A site built from an exposed β-strand edge and a scatter of carboxylates poses a chemical problem: a binder must displace water from polar groups and offer them partners in return. Here the site belongs to the glycine cleavage system H protein, and the design is a 77-residue minibinder. All structures and outcomes come from computation, not from experiment.

Target sequence: MSRYFTEDHEWVDVDGDIGTVGISEYAQSQLGDIVFVDVPEDGKALSKGDEAAVVESVKAASDVYSPVSGNVLEGNSQLADDPSLVNSDAEGEGWFFKITLSDPSELETLMDETAYEAFVAKL

Starting design: GKVFAEAEIIFLFEEDGYHTYRVYYYYYDENGEFIMEAKSKVKARNERELREGVAKKIRKFMKLAKRLLREREARNQ

Predicted complex (target, then binder):
């Protein structure tokens, strides 16, 4: 499993042709207490950079963009009942959706974990 | 209460005739007190599309801002 990041603080874990997408630990820390996540519907076609989800906290909101192109396999149904999973486990059980990648070459444009840590350190 | 919005627009890059911007939205009550912030990207071919896209996002996040203000006012009654 390989993890990549965008400058918008989305992450994608890739296992074969399936990606799992969420927001980074840094992103959840900047947002504060998360109260709502709007995940994409199963089967939705996304292009890299498309609006895929919305995250809302007690003080902020943000669009969340797909880091890769593909078709949504499923949204994380746990977030409807417990959006605080994004705060407590942003890079684990707090994932937003799974997607079947249509263009794996897009991963070459993303940051790996080391590059992302350096990017965040300069913020 | 009435809610006011401001937007800060930052150019990111151009690709295939589209310009992509990072936009930050800030919402305040009538007294200038901060309510919330939001962010998005807006993709536009020209200035008119940029303005329309930003306006659409302002309206989208305004609903949340008004809800948060009502909740604050209820607590402070």
């Amino acid at each position: 499993m390989s993890r990549y990041f965008t400058e918008d603080h989305e992450w994608v874990d890739v296992d074969g042709d399936i990606g799992t997408v969420g927001i980074s630990e840094y992103a959840q820390s900047q947002l504060g207490d998360i109260v709502f996540v709007d995940v994409p519907e199963d089967g939705k076609a996304l292009s890299k950079g498309d609006e895929a989800a919305v995250v809302e906290s007690v003080k902020a909101a943000s669009d969340v963009y797909s880091p890769v192109s593909g078709n949504v396999l499923e949204g994380n149904s746990q977030l409807a009942d417990d959006p605080s999973l994004v705060n407590s486990d942003a890079e684990g059980e707090g994932w937003f959706f799974k997607i079947t990648l249509s263009d794996p070459s897009e991963l070459e444009t993303l940051m790996d974990e080391t590059a992302y840590e350096a990017f965040v350190a300069k913020l | 209460g009435k809610v006011f919005a401001e937007a800060e627009i930052i150019f990111l890059f151009e690709e295939d005739g589209y310009h992509t911007y990072r936009v930050y939205y800030y919402y305040y009550d009538e007294n200038g007190e901060f309510i919330m912030e939001a962010k998005s990207k807006v993709k536009a071919r020209n200035e008119r599309e940029l303005r329309e896209g930003v306006a659409k996002k302002i309206r989208k996040f305004m609903k949340l801002a008004k809800r948060l203000l009502r909740e604050r006012e209820a607590r402070n009654q």

Residues belong to the binder unless marked as the target's. The binder's third strand pairs with the backbone of target Lys59, Ala61 and Asp63, with its helix alongside. Each candidate is made from and compared with the incumbent, the best design so far.

## Candidate 1: I35Q+R67Q

Ile35, in the third strand, has no steady target contact; helix residue Arg67 forms a salt bridge with target Glu56. The pair is predicted to impair binding and is dropped. Neither glutamine engages the target. The lost bridge may matter, but so may the loss of a strand-favoring isoleucine.

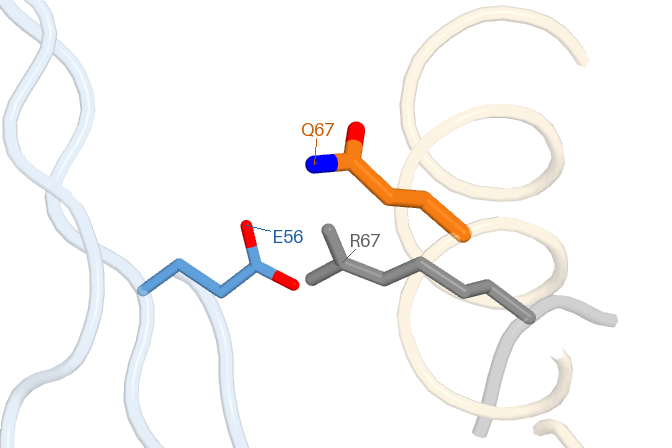
R67Q beside target Glu56, with the old side chain gray, the new one orange and the target blue. In every panel, a dashed line is a polar contact in that particular model; the text counts only contacts that most of the models share.

## Candidate 2: R22F+S40A

Arg22, in the second strand, pairs with target Asp8, and Ser40, in the third, rests against target Asp63. Predicted affinity decreases, so the incumbent stays. Phe22 finds no steady partner and Ala40 only grazes the target. Although Lys60 gains a bridge to target Glu51, removing polar groups near carboxylates probably costs more.

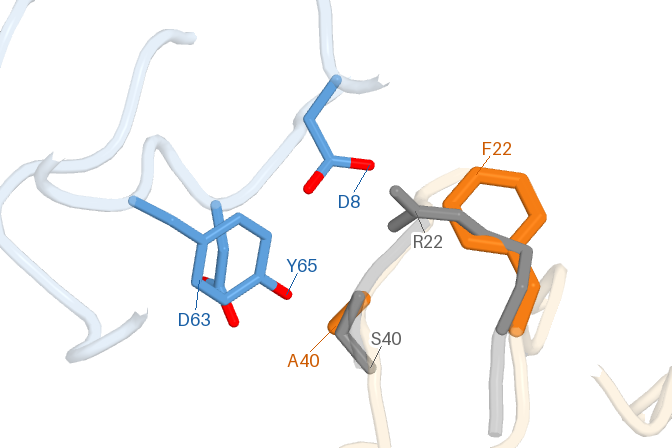
R22F+S40A with target Asp8, Asp63 and Tyr65.

## Candidate 3: K60R+L64R

On the helix, Lys60 bridges to target Asp63 and Leu64 lies against target Glu56. The mutations are predicted to impair binding severely and are discarded. No reliable bound arrangement emerges, so contacts cannot explain the result. Added positive charge is apparently not enough, even on an acidic surface.

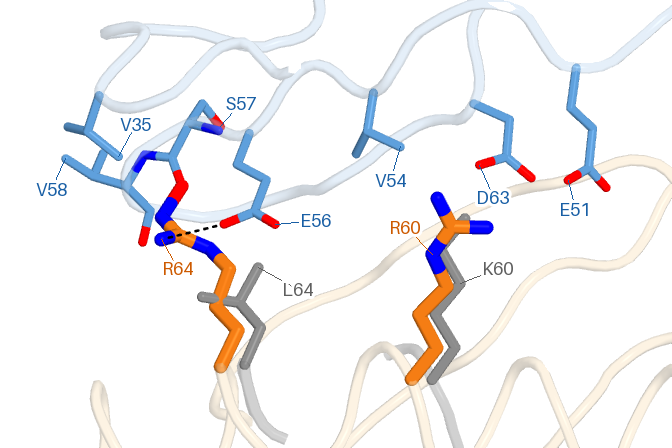
K60R+L64R near target Glu51, Glu56 and Asp63.

## Candidate 4: K39N+K57H

Lys39, in the third strand, pairs backbones with target Ala61 and Asp63 and touches target Ser62; helix residue Lys57 bridges to target Glu51 and Asp63. With a decrease in predicted affinity, the candidate is rejected. Asn39 keeps only the bond to target Ala61, and His57 reaches only target Glu51. Weaker strand pairing and lost charge are both plausible causes.

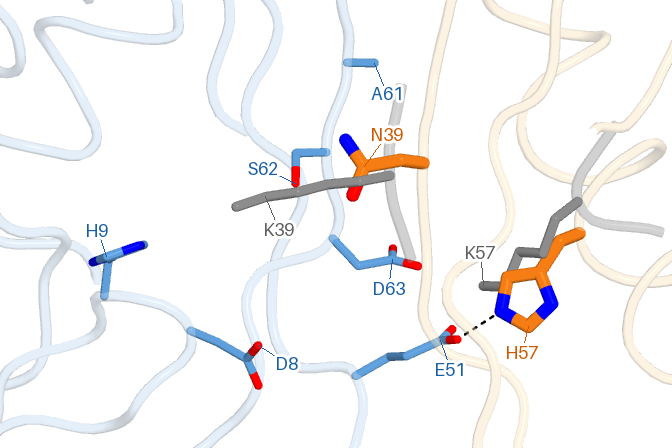
K39N+K57H with target Glu51, Ala61, Ser62 and Asp63.

## Candidate 5: E8L+L64I

Glu8, in the first strand, has no lasting target contact, while Leu64 leans on target Glu56. Predicted affinity increases, and this becomes the incumbent. Ile64 touches the same glutamate and Leu8 stays unengaged, leaving the gain unexplained by contacts. Removing a negative charge may ease the approach to an acidic site.

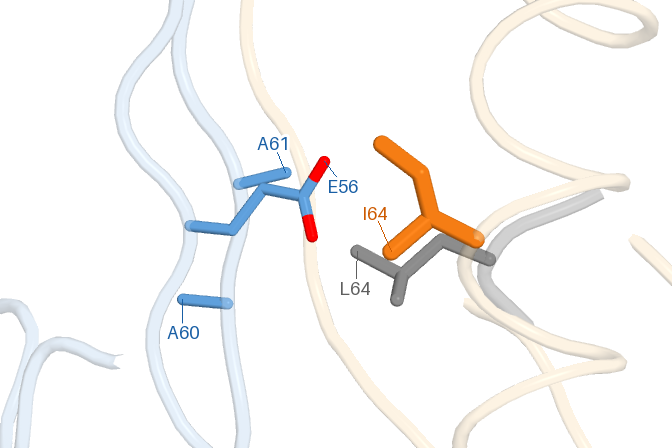
L64I beside target Glu56, Ala60 and Ala61.

## Candidate 6: H19Y+I64H

His19, in the second strand, lacks a target partner; Ile64 sits against target Glu56. The pair is predicted to improve binding and is carried forward. His64 keeps that packing and hydrogen-bonds to target Glu56 and the backbone of target Ser57, while Phe61 gains contact with target Ser62. A polar ring plausibly suits this spot better than a hydrocarbon, though Tyr19 could contribute indirectly.

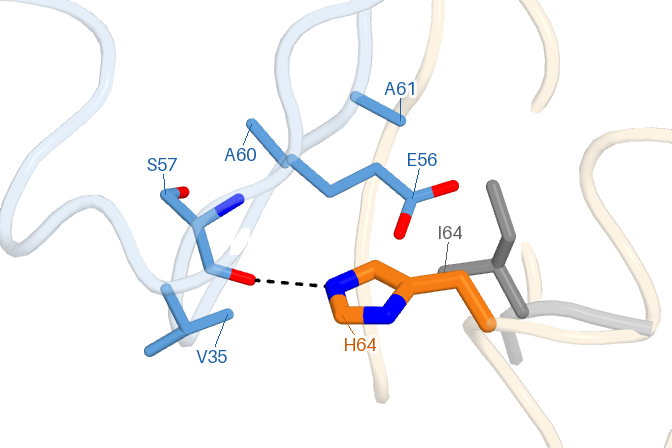
I64H near target Val35, Glu56 and Ser57.

## Candidate 7: F13S+Y25I

Neither Phe13, in the first strand, nor Tyr25, in the second, steadily touches the target. Predicted affinity increases, and both mutations join the incumbent. The new residues are also unengaged, but Met36 now meets target Ala60 and Ala61, Ala38 loses its contact, and Lys39 trades packing for a backbone hydrogen bond with target Ser62. The sheet may have settled differently.

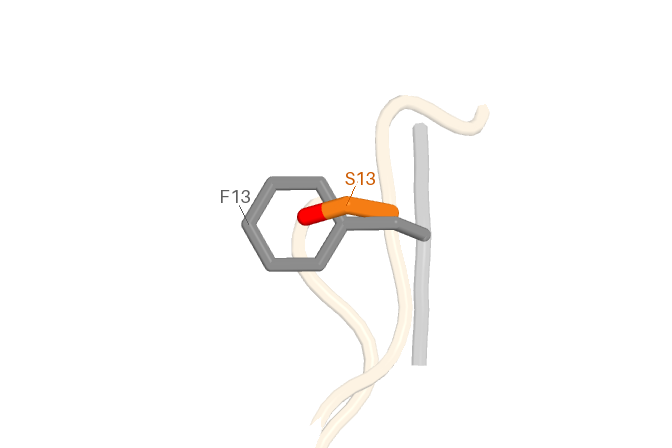
F13S, with no target residue close enough to draw.

## Candidate 8: K39Q+K57N

Lys39 bonds through its backbone to target Ala61, Ser62 and Asp63; Lys57 pairs with target Glu51 and Asp63. Replacing them is predicted to impair binding, so both lysines stay. Gln39 preserves the strand pairing but loses the bond to target Ser62, and Asn57 hardly reaches either carboxylate. The missing positive charges are a likely cause.

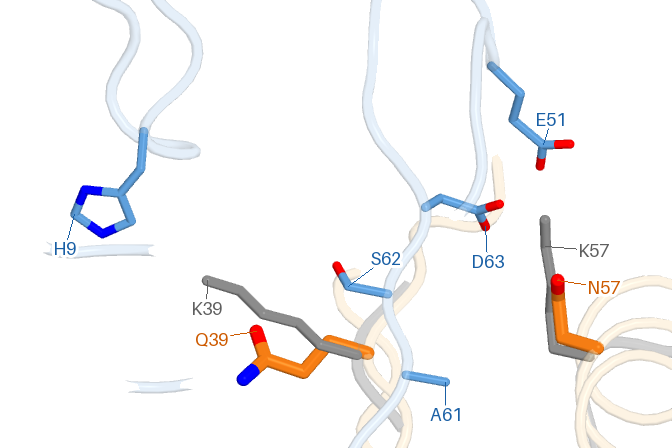
K39Q+K57N with target Glu51, Ser62 and Asp63.

## Candidate 9: H64Y+L68Y

His64 hydrogen-bonds to target Glu56 and Ser57, and Leu68, a helical turn further on, touches target Val58. Predicted affinity decreases sharply, and neither mutation is kept. Tyr64 turns to target Asp38 and Val54, while Tyr68 only brushes target Val58. The larger rings may not fit the original helix placement.

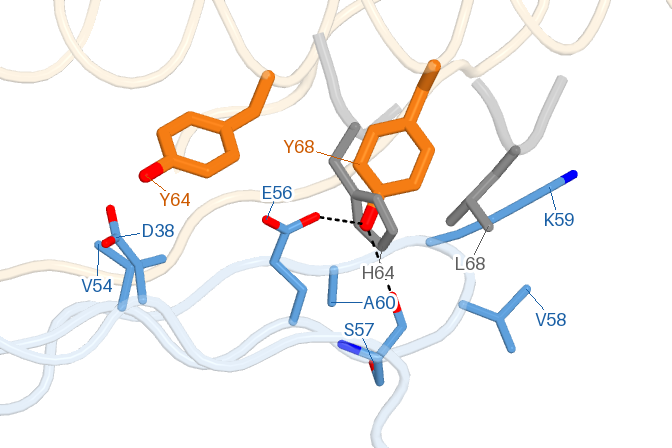
H64Y+L68Y among target Asp38, Val54, Glu56 and Val58.

## Candidate 10: S40A+H64K

In the incumbent, Ser40 hydrogen-bonds to target Asp63, and His64 to target Glu56 and Ser57. The combination is predicted to impair binding greatly and is dropped. Lys64 retains both partners and forms a salt bridge, but Ala40 loses its bond, Met36 leaves target Ala60 and Ala61, and Arg72 approaches the like-charged target Lys59. These costs may together outweigh the bridge.

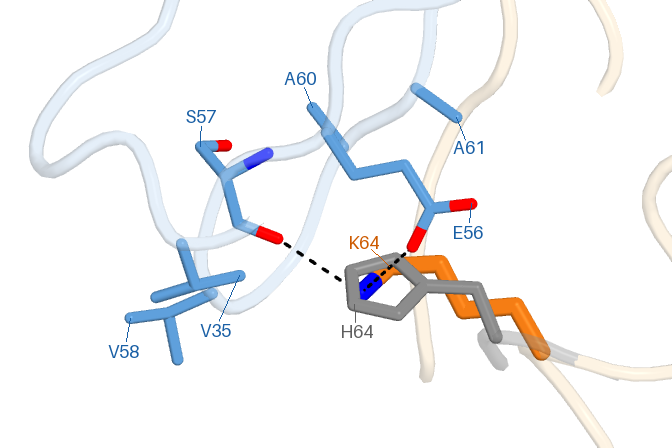
H64K beside target Glu56, Ser57 and Val58.

## Candidate 11: K41L+F61N

Lys41, in the third strand, bridges to target Asp8 and holds target Tyr65 by packing and a backbone hydrogen bond. Phe61, on the helix, covers target Ala61 and Ser62. A large decrease in predicted affinity leaves the incumbent in place. Leu41 keeps the tyrosine contacts without the bridge, and Asn61 scarcely touches the target. Lost charge and lost aromatic cover could both contribute.

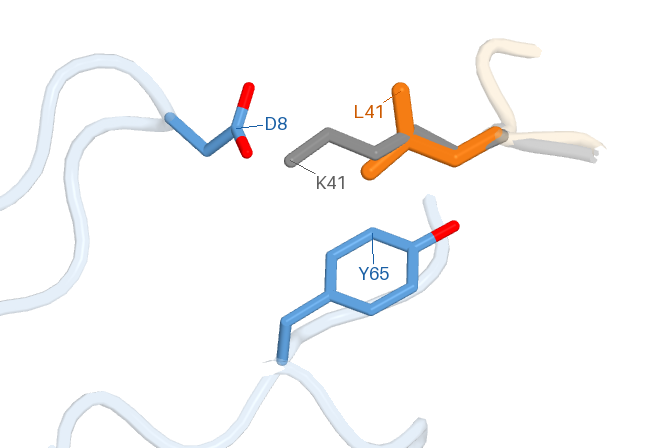
K41L with target Asp8 and Tyr65.

## Candidate 12: K57H+F61R

Lys57 pairs with target Glu51 and Asp63, and Phe61 lies over target Ala61 and Ser62. Predicted affinity decreases steeply; both mutations are rejected. Arg61 keeps the packing and adds a hydrogen bond and a bridge to target Asp63, but His57 bonds only to target Glu51. The new bridge may be poor compensation for the lysine, or burying arginine may be costly.

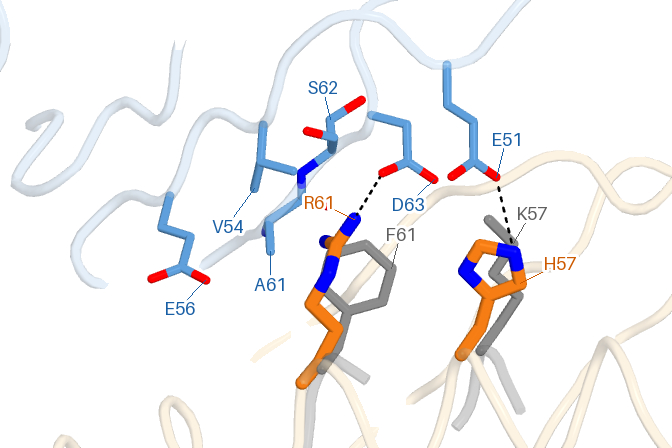
K57H+F61R with target Glu51, Ala61, Ser62 and Asp63.

## Candidate 13: R22K+H64R

Arg22 bridges to target Asp8, while His64 bonds to target Glu56 and Ser57. This pair is predicted to impair binding strongly and is not retained. Lys22 keeps its bridge and Arg64 forms one with target Glu56, yet Met36 loses its packing against target Lys59, Ala60 and Ala61. As in candidate 10, a long cation at position 64 may displace the methionine.

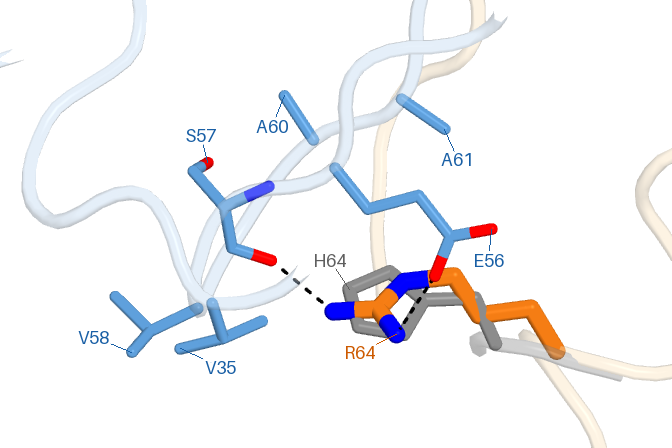
H64R near target Glu56, Ser57, Ala60 and Ala61.

## Candidate 14: F61N+L68I

Phe61 rests on target Ala61 and Ser62, and Leu68 on target Val58. The incumbent stands, because predicted affinity decreases. Ile68 preserves its contact, but Asn61 makes almost none, and hydrogen bonds from Lys39 to target Ser62 and from His64 to target Glu56 disappear. Loss of the ring is the likelier cause, though it is not tested alone.

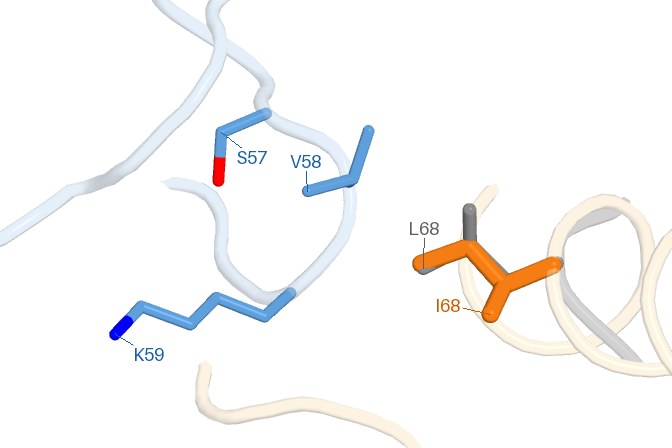
L68I beside target Ser57, Val58 and Lys59.

## Candidate 15: K41D+K60D

Lys41 engages target Asp8 and Tyr65; Lys60 now bridges to both target Glu51 and Asp63. Reversing the two charges is predicted to impair binding severely, and the candidate is discarded. The complex cannot be modelled reliably, so repulsion between carboxylates is an inference from chemistry alone.

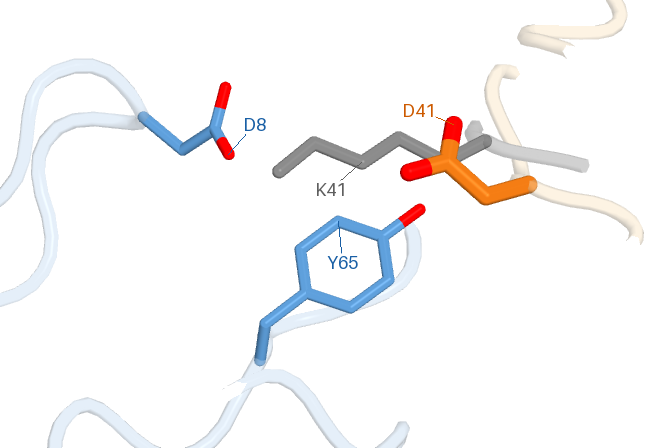
K41D with target Asp8 and Tyr65.

## Candidate 16: K41F+K57Y

Lys41 contacts target Asp8 and Tyr65, and Lys57 pairs with target Glu51 and Asp63. Predicted affinity decreases greatly, so the lysines remain. Phe41 touches the same partners and Tyr57 hydrogen-bonds to target Glu51, but neither can form a salt bridge. Aromatic contact seems a poor substitute for charge, even with Lys39 newly bridging to target Asp8.

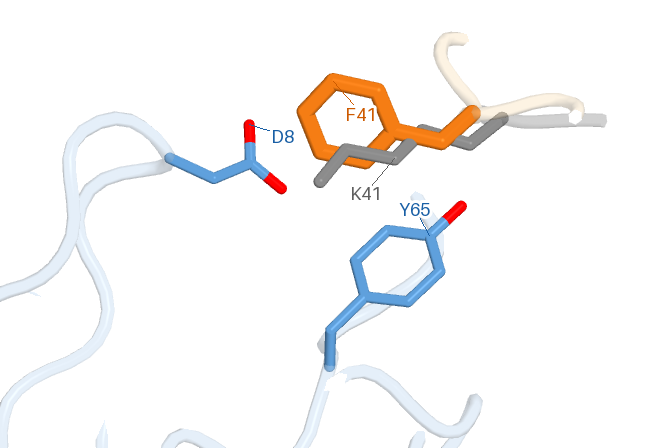
K41F beside target Asp8 and Tyr65.

## Candidate 17: M36R+K39E

In the third strand, Met36 lies across target Lys59, Ala60 and Ala61, and Lys39 bonds along target Ala61 to Asp63. The mutations are predicted to impair binding sharply and are dropped. Arg36 swings to target Glu56 and Ser57, while His64 and Leu68 lose contacts. Glu39 keeps the backbone bonds. Arginine may compete with His64, and glutamate may be repelled by the acidic surface.

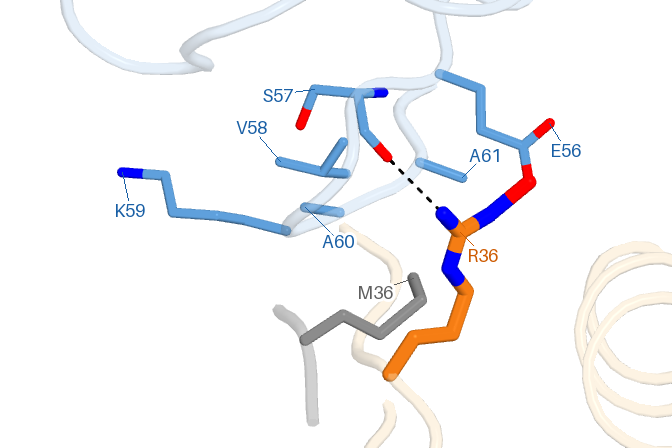
M36R near target Glu56, Ser57, Lys59 and Ala60.

## Candidate 18: F34L+R67A

Phe34, in a loop, grazes target Lys59, and Arg67 bridges to target Glu56. Predicted affinity is essentially unchanged, and the incumbent is kept. Neither new residue steadily touches the target, while Ala38 regains contact with target Ala61. The Arg67 bridge appears dispensable here, perhaps because His64 already engages that glutamate.

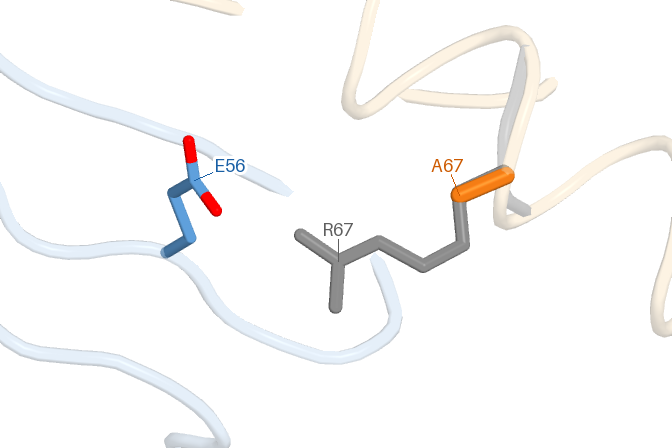
R67A beside target Glu56.

## What the predictions favor

The best design is candidate 7, carrying E8L+F13S+H19Y+Y25I+L64H, with a large increase in predicted affinity over the start and a confidently modelled interface.

Final design: GKVFAEALIIFLSEEDGYYTYRVYIYYYDENGEFIMEAKSKVKARNERELREGVAKKIRKFMKHAKRLLREREARNQ

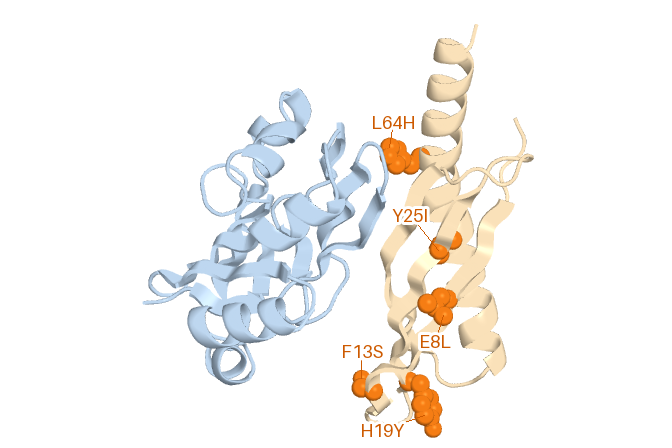
The final complex, with the target pale blue, the binder pale orange and side chains that differ from the start as orange spheres.

The predictions favor a strand that pairs with the target's edge through the backbones of residues 37 and 39, surrounded by well-placed cations: Arg22 and Lys41 at target Asp8, and Lys57 and Lys60 at target Glu51 and Asp63. Ser40 adds a small hydrogen-bond donor for target Asp63.

Nonpolar side chains suit the remaining surface, with Met36 and Phe61 over target Ala61 and its neighbors, and Leu68 on target Val58. At position 64, histidine is favored for reaching target Glu56 and Ser57, whereas Arg67 seems optional in its presence. Sheet positions outside the interface also merit attention, since they can raise predicted affinity without touching the target.

Because mutations come in pairs, individual preferences remain inferences. Taken together, the predictions argue against neutralizing or reversing the interface lysines, making positions 36 or 61 polar, and placing a long cation or tyrosine at position 64.